The target is a response regulator receiver domain-containing protein from Pseudorhodoferax.

Target sequence: MPYRTFLVEDDPLIRRQMTAMLEEVAGAQIVGIAETEEAAIEAMARIEWDVAVVDLQLRIGSGIGVARAFSERDSSQRLYVVTNHATSEVCECCRALKVDNVFDKLTELDALLDALVSKA

Starting binder: DELIEEVIQKVILLIKMVIQIFKKAGGPLDEPKEQLDEAVEEVIEEIKRDNRGDSRDVEDLIRAVRRIRDEAFEEFIEEYRRRRRRRQ

The predicted pose of the binder on its target:
């Protein structure tokens, strides 16, 4: 069964292309999209999702805020952070918030897609 | 310079995502080229919209963006052809 996937990304071109890639390559079922921290938290609390793909840098709010809001979640839910700069400091912060993995958007798209391919 | 880097990183990311789709699909290469061209031209239109001032710097950035697109697609094509030859 495909993963019900929530995407948090505020750039319209990246959002459109990321959606296409996740659906066509990983077979993800996109169940929601949000552009801001607040909208993401509100929607993710209402919608059933298996995986969240959260851009760290948002024009309004931060992906860290989204990760913090869902650091306590069902064991079936996975939260991945994506960023252009996966520094050790970012990774340590995300680990403390129980983020399941941090992926560099420019160098680790393969790993992100592998994580989203359904294995069941 | 920081803004220029952000634009170039965005273009590179869009290109990589288009290429991921085509690696999976394995179909004819004219559709991926068309999708790539469309995505890059949308970035170019954003650049023009946001930078109505000094046209020389804008033209240089647009030229760099198109060069990155062309070079990335050619590298993908060469790798794709080389991998198919090795498997046969």
């Amino acid at each position: 069964m495909p993963y019900r996937t929530f995407l948090v990304e505020d750039d319209p071109l990246i959002r459109r292309q990321m959606t296409a890639m996740l659906e066509e390559v990983a077979g993800a079922q996109i169940v929601g999209i949000a552009e801001t921290e607040e909208a993401a938290i509100e929607a993710m609390a209402r919608i059933e999702w298996d995986v969240a793909v959260v851009d760290l840098q948002l024009r309004i709010g931060s992906g860290i805020g989204v990760a913090r809001a869902f650091s306590e979640r069902d064991s079936s839910q996975r939260l991945y952070v994506v960023t252009n700069h996966a520094t050790s400091e970012v990774c340590e912060c995300c680990r403390a918030l129980k983020v399941d993995n941090v992926f560099d958007k420019l160098t680790e798209l393969d790993a992100l897609l592998d994580a989203l391919v359904s294995k069941a | 310079d920081e803004l220029i880097e952000e634009v170039i990183q965005k273009v590179i990311l869009l290109i990589k995502m288009v290429i991921q789709i085509f690696k999976k699909a394995g179909g004819p290469l004219d559709e991926p080229k068309e999708q790539l061209d469309e995505a890059v031209e949308e970035v170019i239109e954003e650049i023009k919209r946001d930078n109505r001032g000094d046209s020389r710097d804008v033209e240089d950035l647009i030229r760099a963006v198109r060069r990155i697109r062309d070079e990335a697609f050619e590298e993908f094509i060469e790798e794709y052809r080389r991998r198919r030859r090795r498997r046969q």

Every structure and binding effect described here comes from prediction, and none has been measured.

Do the binder edits K10M and I12V compromise recognition, given that Lys10 forms a salt bridge with target Asp11 and touches target Leu13 and Ile14, while Ile12 rests on target Leu106?

Yes, predicted recognition suffers, and the starting binder remains the incumbent, the best design so far. Val12 still reaches target Leu106, but Met10 keeps only target Ile14. The lost charge pair is a plausible cause, though neither edit is tested alone.

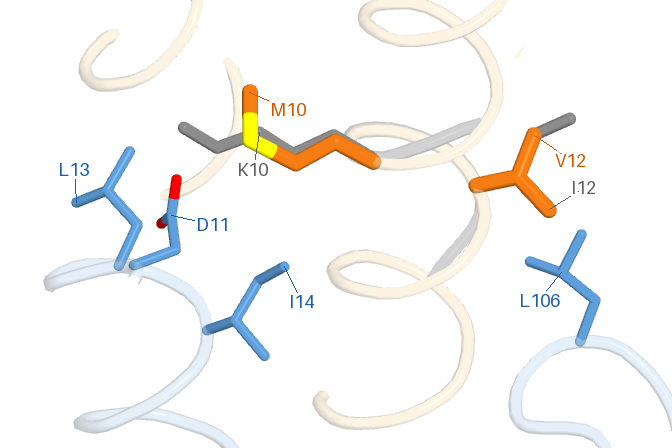
K10M and I12V beside target Asp11, Leu13, Ile14 and Leu106, with old side chains gray, new ones orange and target residues blue. These views use one predicted model apiece and draw its polar contacts as dashes; the text goes by what most predictions agree on, which may be fewer bonds.

Are Q20N and V43N harmful or helpful, when binder Gln20 hydrogen-bonds to target Asp110 and lies against target Met21 and Leu113, and binder Val43 grazes target Leu13?

Harmful, by prediction. Asn43 stays marginal, and Asn20 retains only target Met21. Being one carbon shorter, its amide probably cannot span the gap to target Asp110.

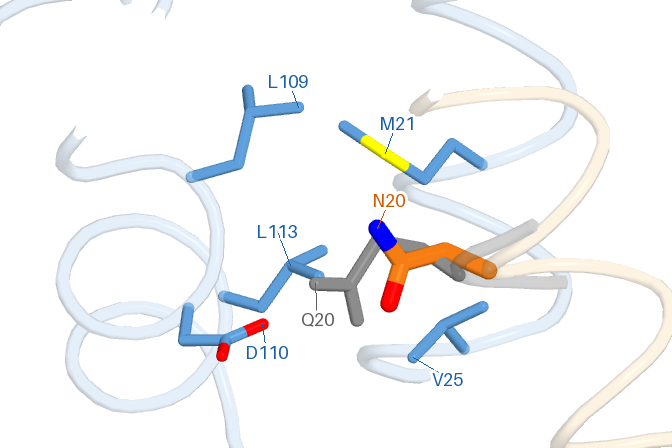
Q20N near target Met21, Asp110 and Leu113.

Binder Leu14 nestles among target Leu13, Ile14 and Gln17, and binder Lys16 touches target Leu106 and hydrogen-bonds to its backbone. If the incumbent acquires L14P and K16E, which way would binding move?

Steeply downward, the prediction says. The candidate cannot be placed reliably on the target, so its contacts are unknown. Proline may disrupt the first helix, and glutamate cannot donate lysine's hydrogen bond.

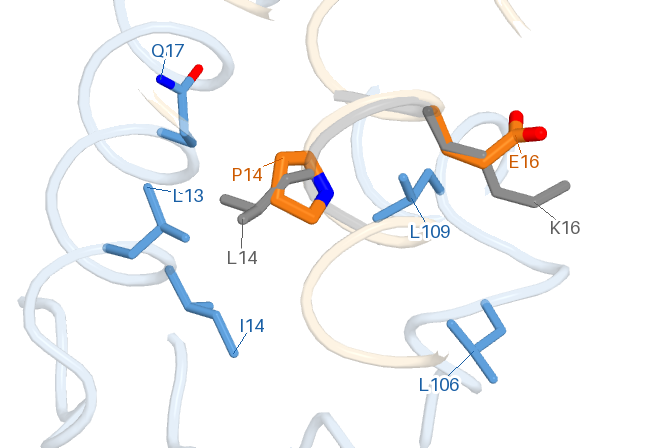
L14P and K16E with target Leu13, Ile14, Gln17 and Leu106.

Do K10V and E46M compromise recognition by replacing the lysine paired with target Asp11 and a second-helix glutamate that leans on target Leu13?

Yes, computed recognition weakens. Val10 touches only target Ile14, and Met46 makes no lasting contact. Again a nonpolar residue at binder position 10 gives up the salt bridge, which likely contributes.

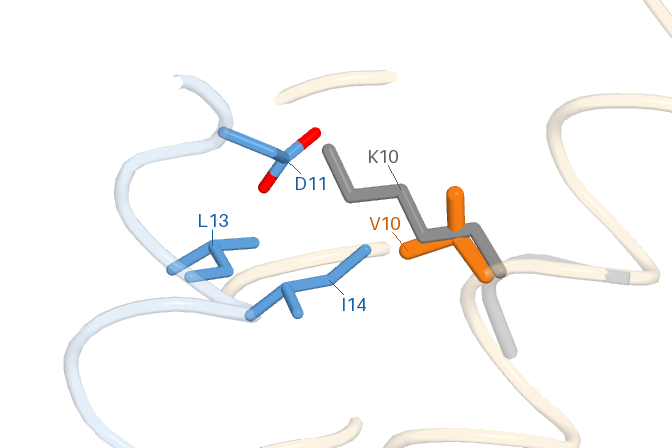
K10V beside target Asp11, Leu13 and Ile14.

Is it harmful or helpful to combine K16A, at the lysine bonded to target Leu106's backbone, with I21L, at the isoleucine resting on target Ala20 and Met21?

Harmful to the modelled complex. Ala16 loses the hydrogen bond and merely brushes target Leu109, while Leu21 adds target Glu24 to its neighbors. The missing bond may matter, but so may leucine's different branching.

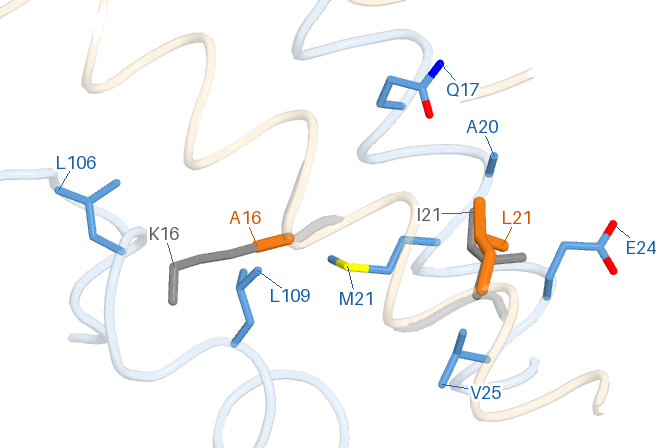
I21L and K16A with target Ala20, Met21, Glu24 and Leu106.

Binder Ile21 sits on target Ala20 and Met21, while binder Glu42 touches target Leu13 and forms a salt bridge with target Arg16. Where would binding go with I21F and E42W?

Far downward, as computed. Phe21 spreads onto target Glu24 and Val25, and Trp42 keeps target Leu13 but loses the salt bridge. Binder residues 9, 10 and 13 each shed a contact too, suggesting that the added bulk shifts the first helix.

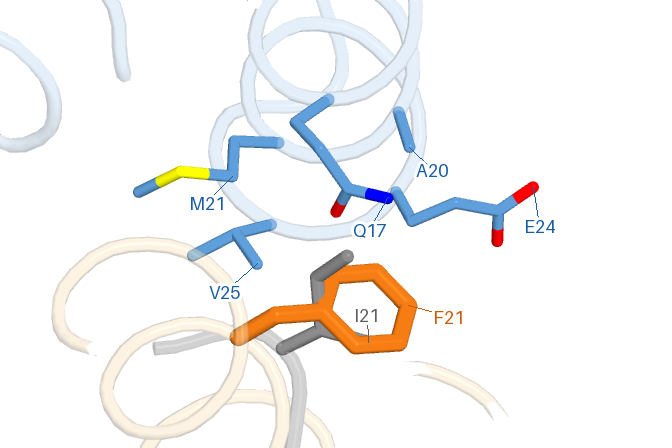
I21F near target Ala20, Met21, Glu24 and Val25.

Is recognition compromised by K10Y and L13W, which replace the partner of target Asp11 and a binder leucine lodged among target Ile14, Lys105 and Leu109?

Yes, severely, in the prediction. Tyr10 hydrogen-bonds to target Asp11 and Trp13 gains target Met18, yet binder Lys16 and Glu46 lose packing contacts. A neutral hydrogen bond may be a poor substitute for a charge pair, and the large rings may unseat other residues.

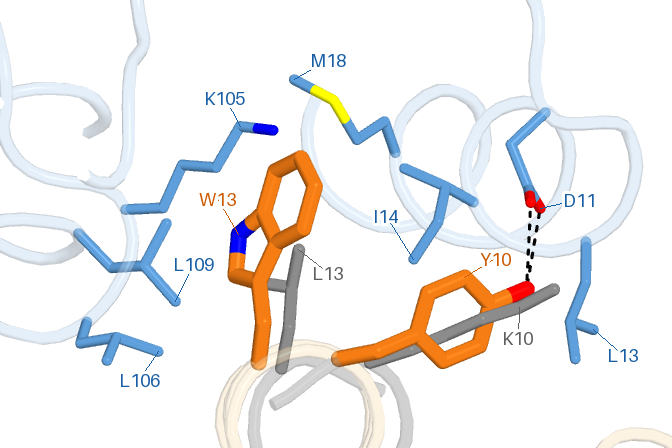
L13W and K10Y among target Asp11, Ile14, Met18, Lys105 and Leu109.

Do L14N and I21Y harm or help the complex, given that binder Leu14 covers target Leu13, Ile14 and Gln17, and binder Ile21 covers target Ala20 and Met21?

They are predicted to harm it greatly. No trustworthy arrangement of the two proteins emerges, so contacts cannot explain the result. Making one hydrophobic anchor polar while enlarging another could weaken both.

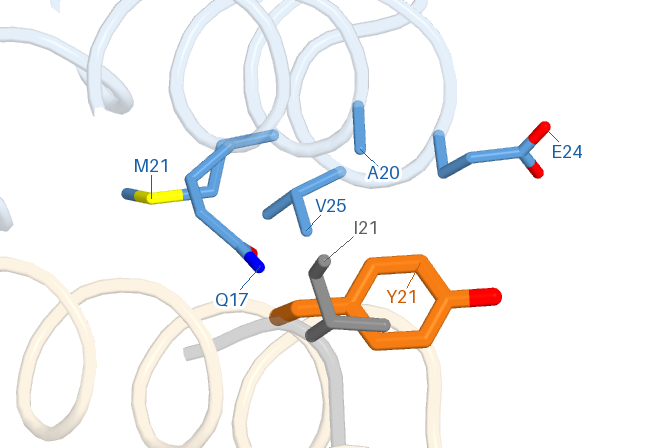
I21Y beside target Ala20, Met21, Glu24 and Val25.

Binder Met17 reaches target Ile14, Gln17, Met18 and Met21, and binder Lys24 lies against target Val25. Should the incumbent take on M17I and K24I, which way would binding move?

Downward, most likely, according to the model. Ile24 keeps target Val25, but Ile17 loses target Ile14, and binder Gln20 no longer bonds to target Asp110. Flexible methionine may fill this central patch better than a shorter, branched side chain.

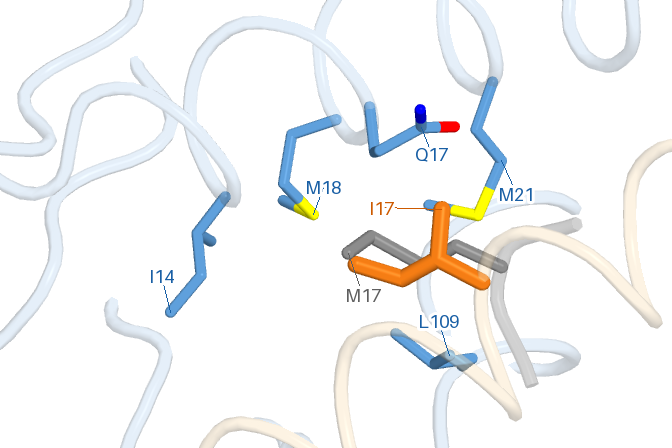
M17I among target Ile14, Gln17, Met18 and Met21.

Do L13N and K16L compromise recognition, when binder Leu13 contacts target Ile14, Lys105 and Leu109, and binder Lys16 holds the backbone of target Leu106?

No, predicted recognition is about the same, and the incumbent stays. Asn13 keeps target Lys105 and hydrogen-bonds to target Asn84, while Leu16 touches target Leu106 without bonding to it. The new polar contact may offset what is lost.

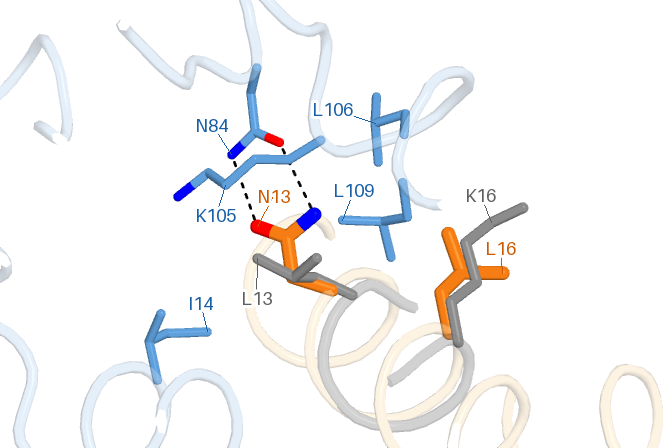
L13N and K16L near target Asn84, Lys105 and Leu106.

Are Q9E and K23L harmful or helpful, where binder Gln9 rests on target Leu106 and binder Lys23 has no regular partner on the target?

Helpful, the model indicates, and this candidate becomes the incumbent. Glu9 keeps target Leu106 and adds hydrogen bonds to target Asn84 and His85, plausibly because a carboxylate is a strong acceptor. Leu23 stays off the interface, making Q9E the likelier contributor, though it is not tested alone.

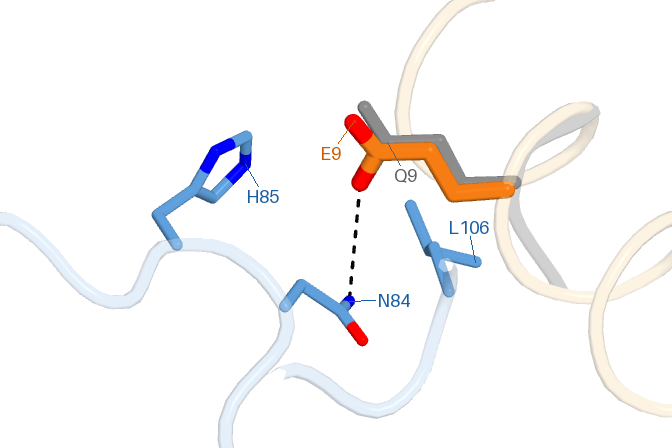
Q9E beside target Asn84, His85 and Leu106.

Suppose the new incumbent acquires K10N and I21F, replacing the lysine paired with target Asp11 and the isoleucine on target Ala20 and Met21. Which direction would binding take?

A sharp fall is predicted. Asn10 hardly reaches target Asp11, Phe21 trades target Ala20 for Glu24 and Val25, and binder Lys16 loses its backbone hydrogen bond. As before, phenylalanine here accompanies distant changes, hinting at a displaced helix on top of the lost salt bridge.

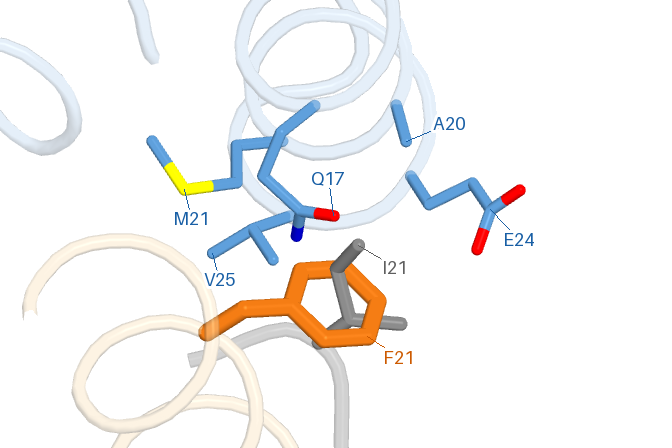
I21F with target Ala20, Met21, Glu24 and Val25.

Do K24I and E42Y compromise recognition, given that binder Lys24 touches target Val25, and binder Glu42 touches target Leu13 while pairing with target Arg16?

Yes, and the computed loss is large. Both new side chains keep the packing, but Tyr42 cannot form the salt bridge. Both candidates with an aromatic residue there fare very poorly, suggesting that the negative charge matters.

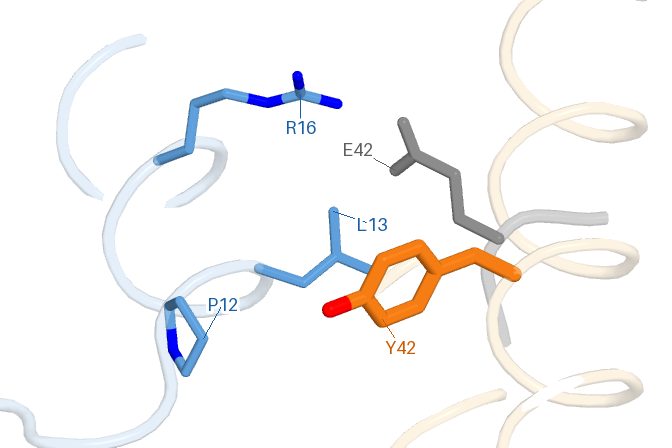
E42Y near target Pro12, Leu13 and Arg16.

Is the pairing of I12V and I21L harmful or helpful, when the first isoleucine meets target Leu106 and the second meets target Ala20 and Met21?

Harmful, as modelled. Val12 now only skims target Leu106, while Leu21 extends to target Glu24 and Val25. Even conservative swaps can carry a cost, probably because shape matters here as well as hydrophobicity.

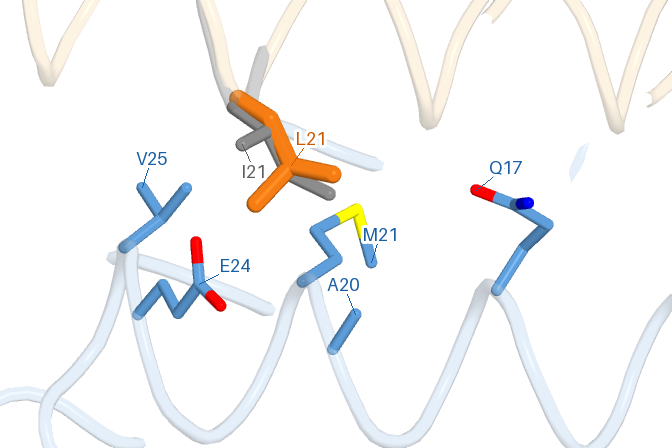
I21L beside target Ala20, Met21, Glu24 and Val25.

Binder Val18 touches target Gln17, and binder Gln20 bonds to target Asp110 alongside target Met21 and Leu113. With V18S and Q20Y, where would binding head?

It is expected to decline. Ser18 gains a hydrogen bond to target Gln17, while Tyr20 lies across target Met21, Leu109, Asp110 and Leu113 without forming one. Broader coverage may not make up for glutamine's bond.

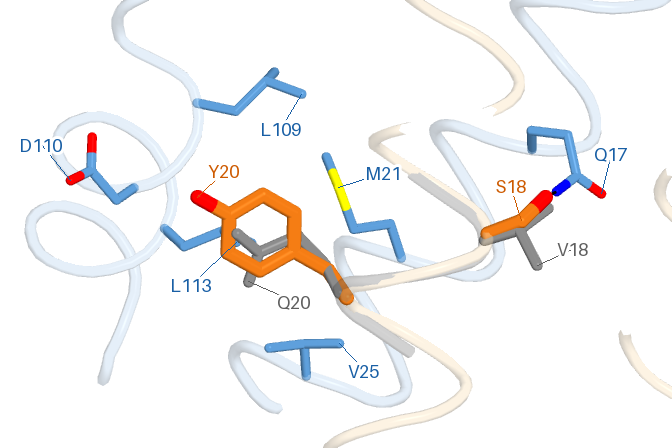
Q20Y and V18S with target Gln17, Met21, Asp110 and Leu113.

Do V18H and K48R compromise recognition by changing the valine next to target Gln17 and a second-helix lysine with no persistent target contact?

No, predicted recognition improves, and both edits join the incumbent. His18 both lies against target Gln17 and hydrogen-bonds to it, combining what valine and serine each offer. That seems the likely benefit, since Arg48 remains unengaged, but the two edits are not separated.

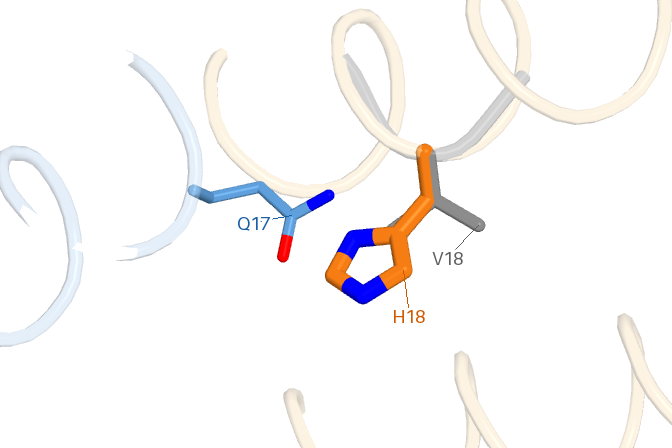
V18H beside target Gln17.

Are K10S and L14I harmful or helpful, when both original residues touch target Leu13 and Ile14, with Lys10 also pairing with target Asp11 and Leu14 reaching target Gln17?

Harmful, the calculation suggests. Ser10 just grazes target Ile14, which is also the only partner left to the new isoleucine. Losing the salt bridge and thinning the hydrophobic cover probably both count.

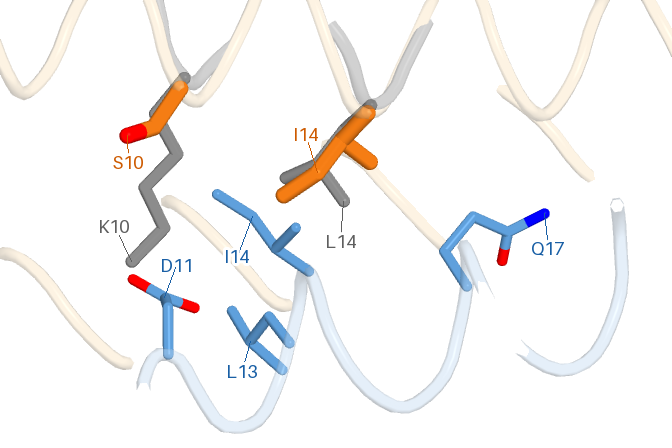
L14I and K10S near target Asp11, Leu13, Ile14 and Gln17.

Binder Leu13 lies among target Ile14, Lys105 and Leu109, whereas binder Ala25 has no stable contact with the target. If the incumbent gains L13I and A25R, which way would binding move?

Upward, by prediction, so this candidate takes over. Ile13 exchanges target Leu109 for Leu106, and Arg25 forms a salt bridge with target Glu24. The long, positive side chain appears to extend the interface, though the repacking may also contribute.

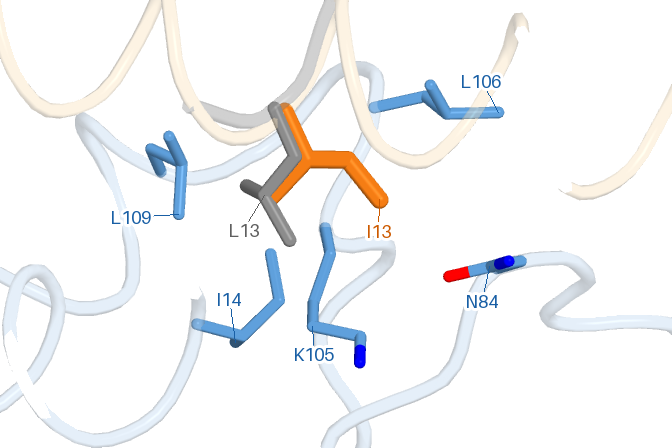
L13I among target Ile14, Lys105, Leu106 and Leu109.

Do K24Q and V43T compromise recognition, given that binder Lys24 leans on target Val25 and binder Val43 only brushes target Leu13?

Yes, modelled recognition drops a long way, and the incumbent stands. The contacts are unchanged and do not explain why. Removing a positive charge near target Glu24, or putting a polar group into the binder's own packing, are only possibilities.

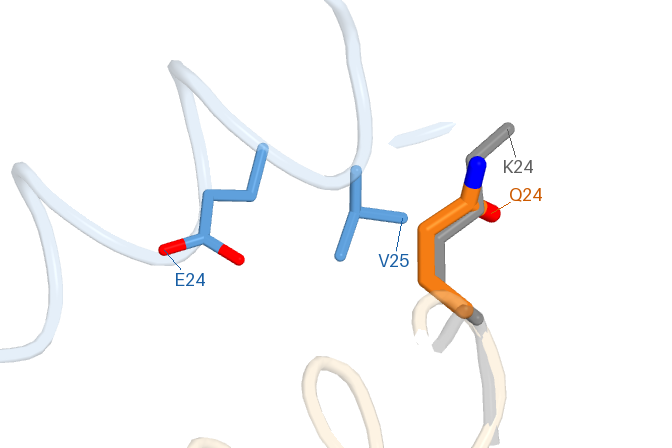
K24Q beside target Glu24 and Val25.

Which design comes out on top?

It carries Q9E, L13I, V18H, K23L, A25R and K48R, has a confidently modelled interface, and is predicted to bind far better than the starting binder.

Its sequence is: DELIEEVIEKVIILIKMHIQIFLKRGGPLDEPKEQLDEAVEEVIEEIRRDNRGDSRDVEDLIRAVRRIRDEAFEEFIEEYRRRRRRRQ

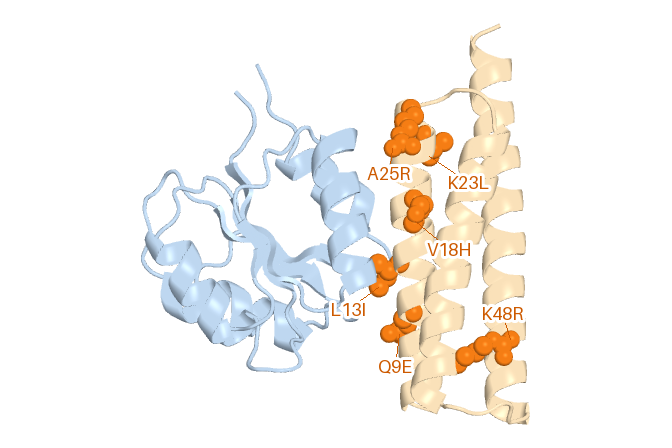
The final complex, with the target pale blue, the binder pale orange and side chains that differ from the start as orange spheres.

What, then, does this target want from a binder?

The predictions favor a first helix with a stripe of medium-sized hydrophobic residues. Binder Ile12 and Ile13 meet target Leu106, binder Leu14 covers target Leu13 and Ile14, binder Met17 spans target Ile14 to Met21, and binder Ile21 rests on target Ala20 and Met21. Position 13 shows some latitude, as a candidate with asparagine there holds level.

Around that stripe they favor matched polar partners. Binder Lys10, Arg25 and Glu42 oppose the charges of target Asp11, Glu24 and Arg16, respectively. Hydrogen bonds link binder Glu9 to target Asn84 and His85, Lys16 to the backbone of target Leu106, His18 to target Gln17, and Gln20 to target Asp110. Binder Lys24 also seems worth keeping.

They disfavor removing the charges at binder positions 10 and 42, placing large rings at 13 or 21, putting proline or asparagine at 14, and resizing Gln20. Because the edits come in pairs, these preferences are inferences, best supported where several candidates agree, as with Lys10 and Ile21.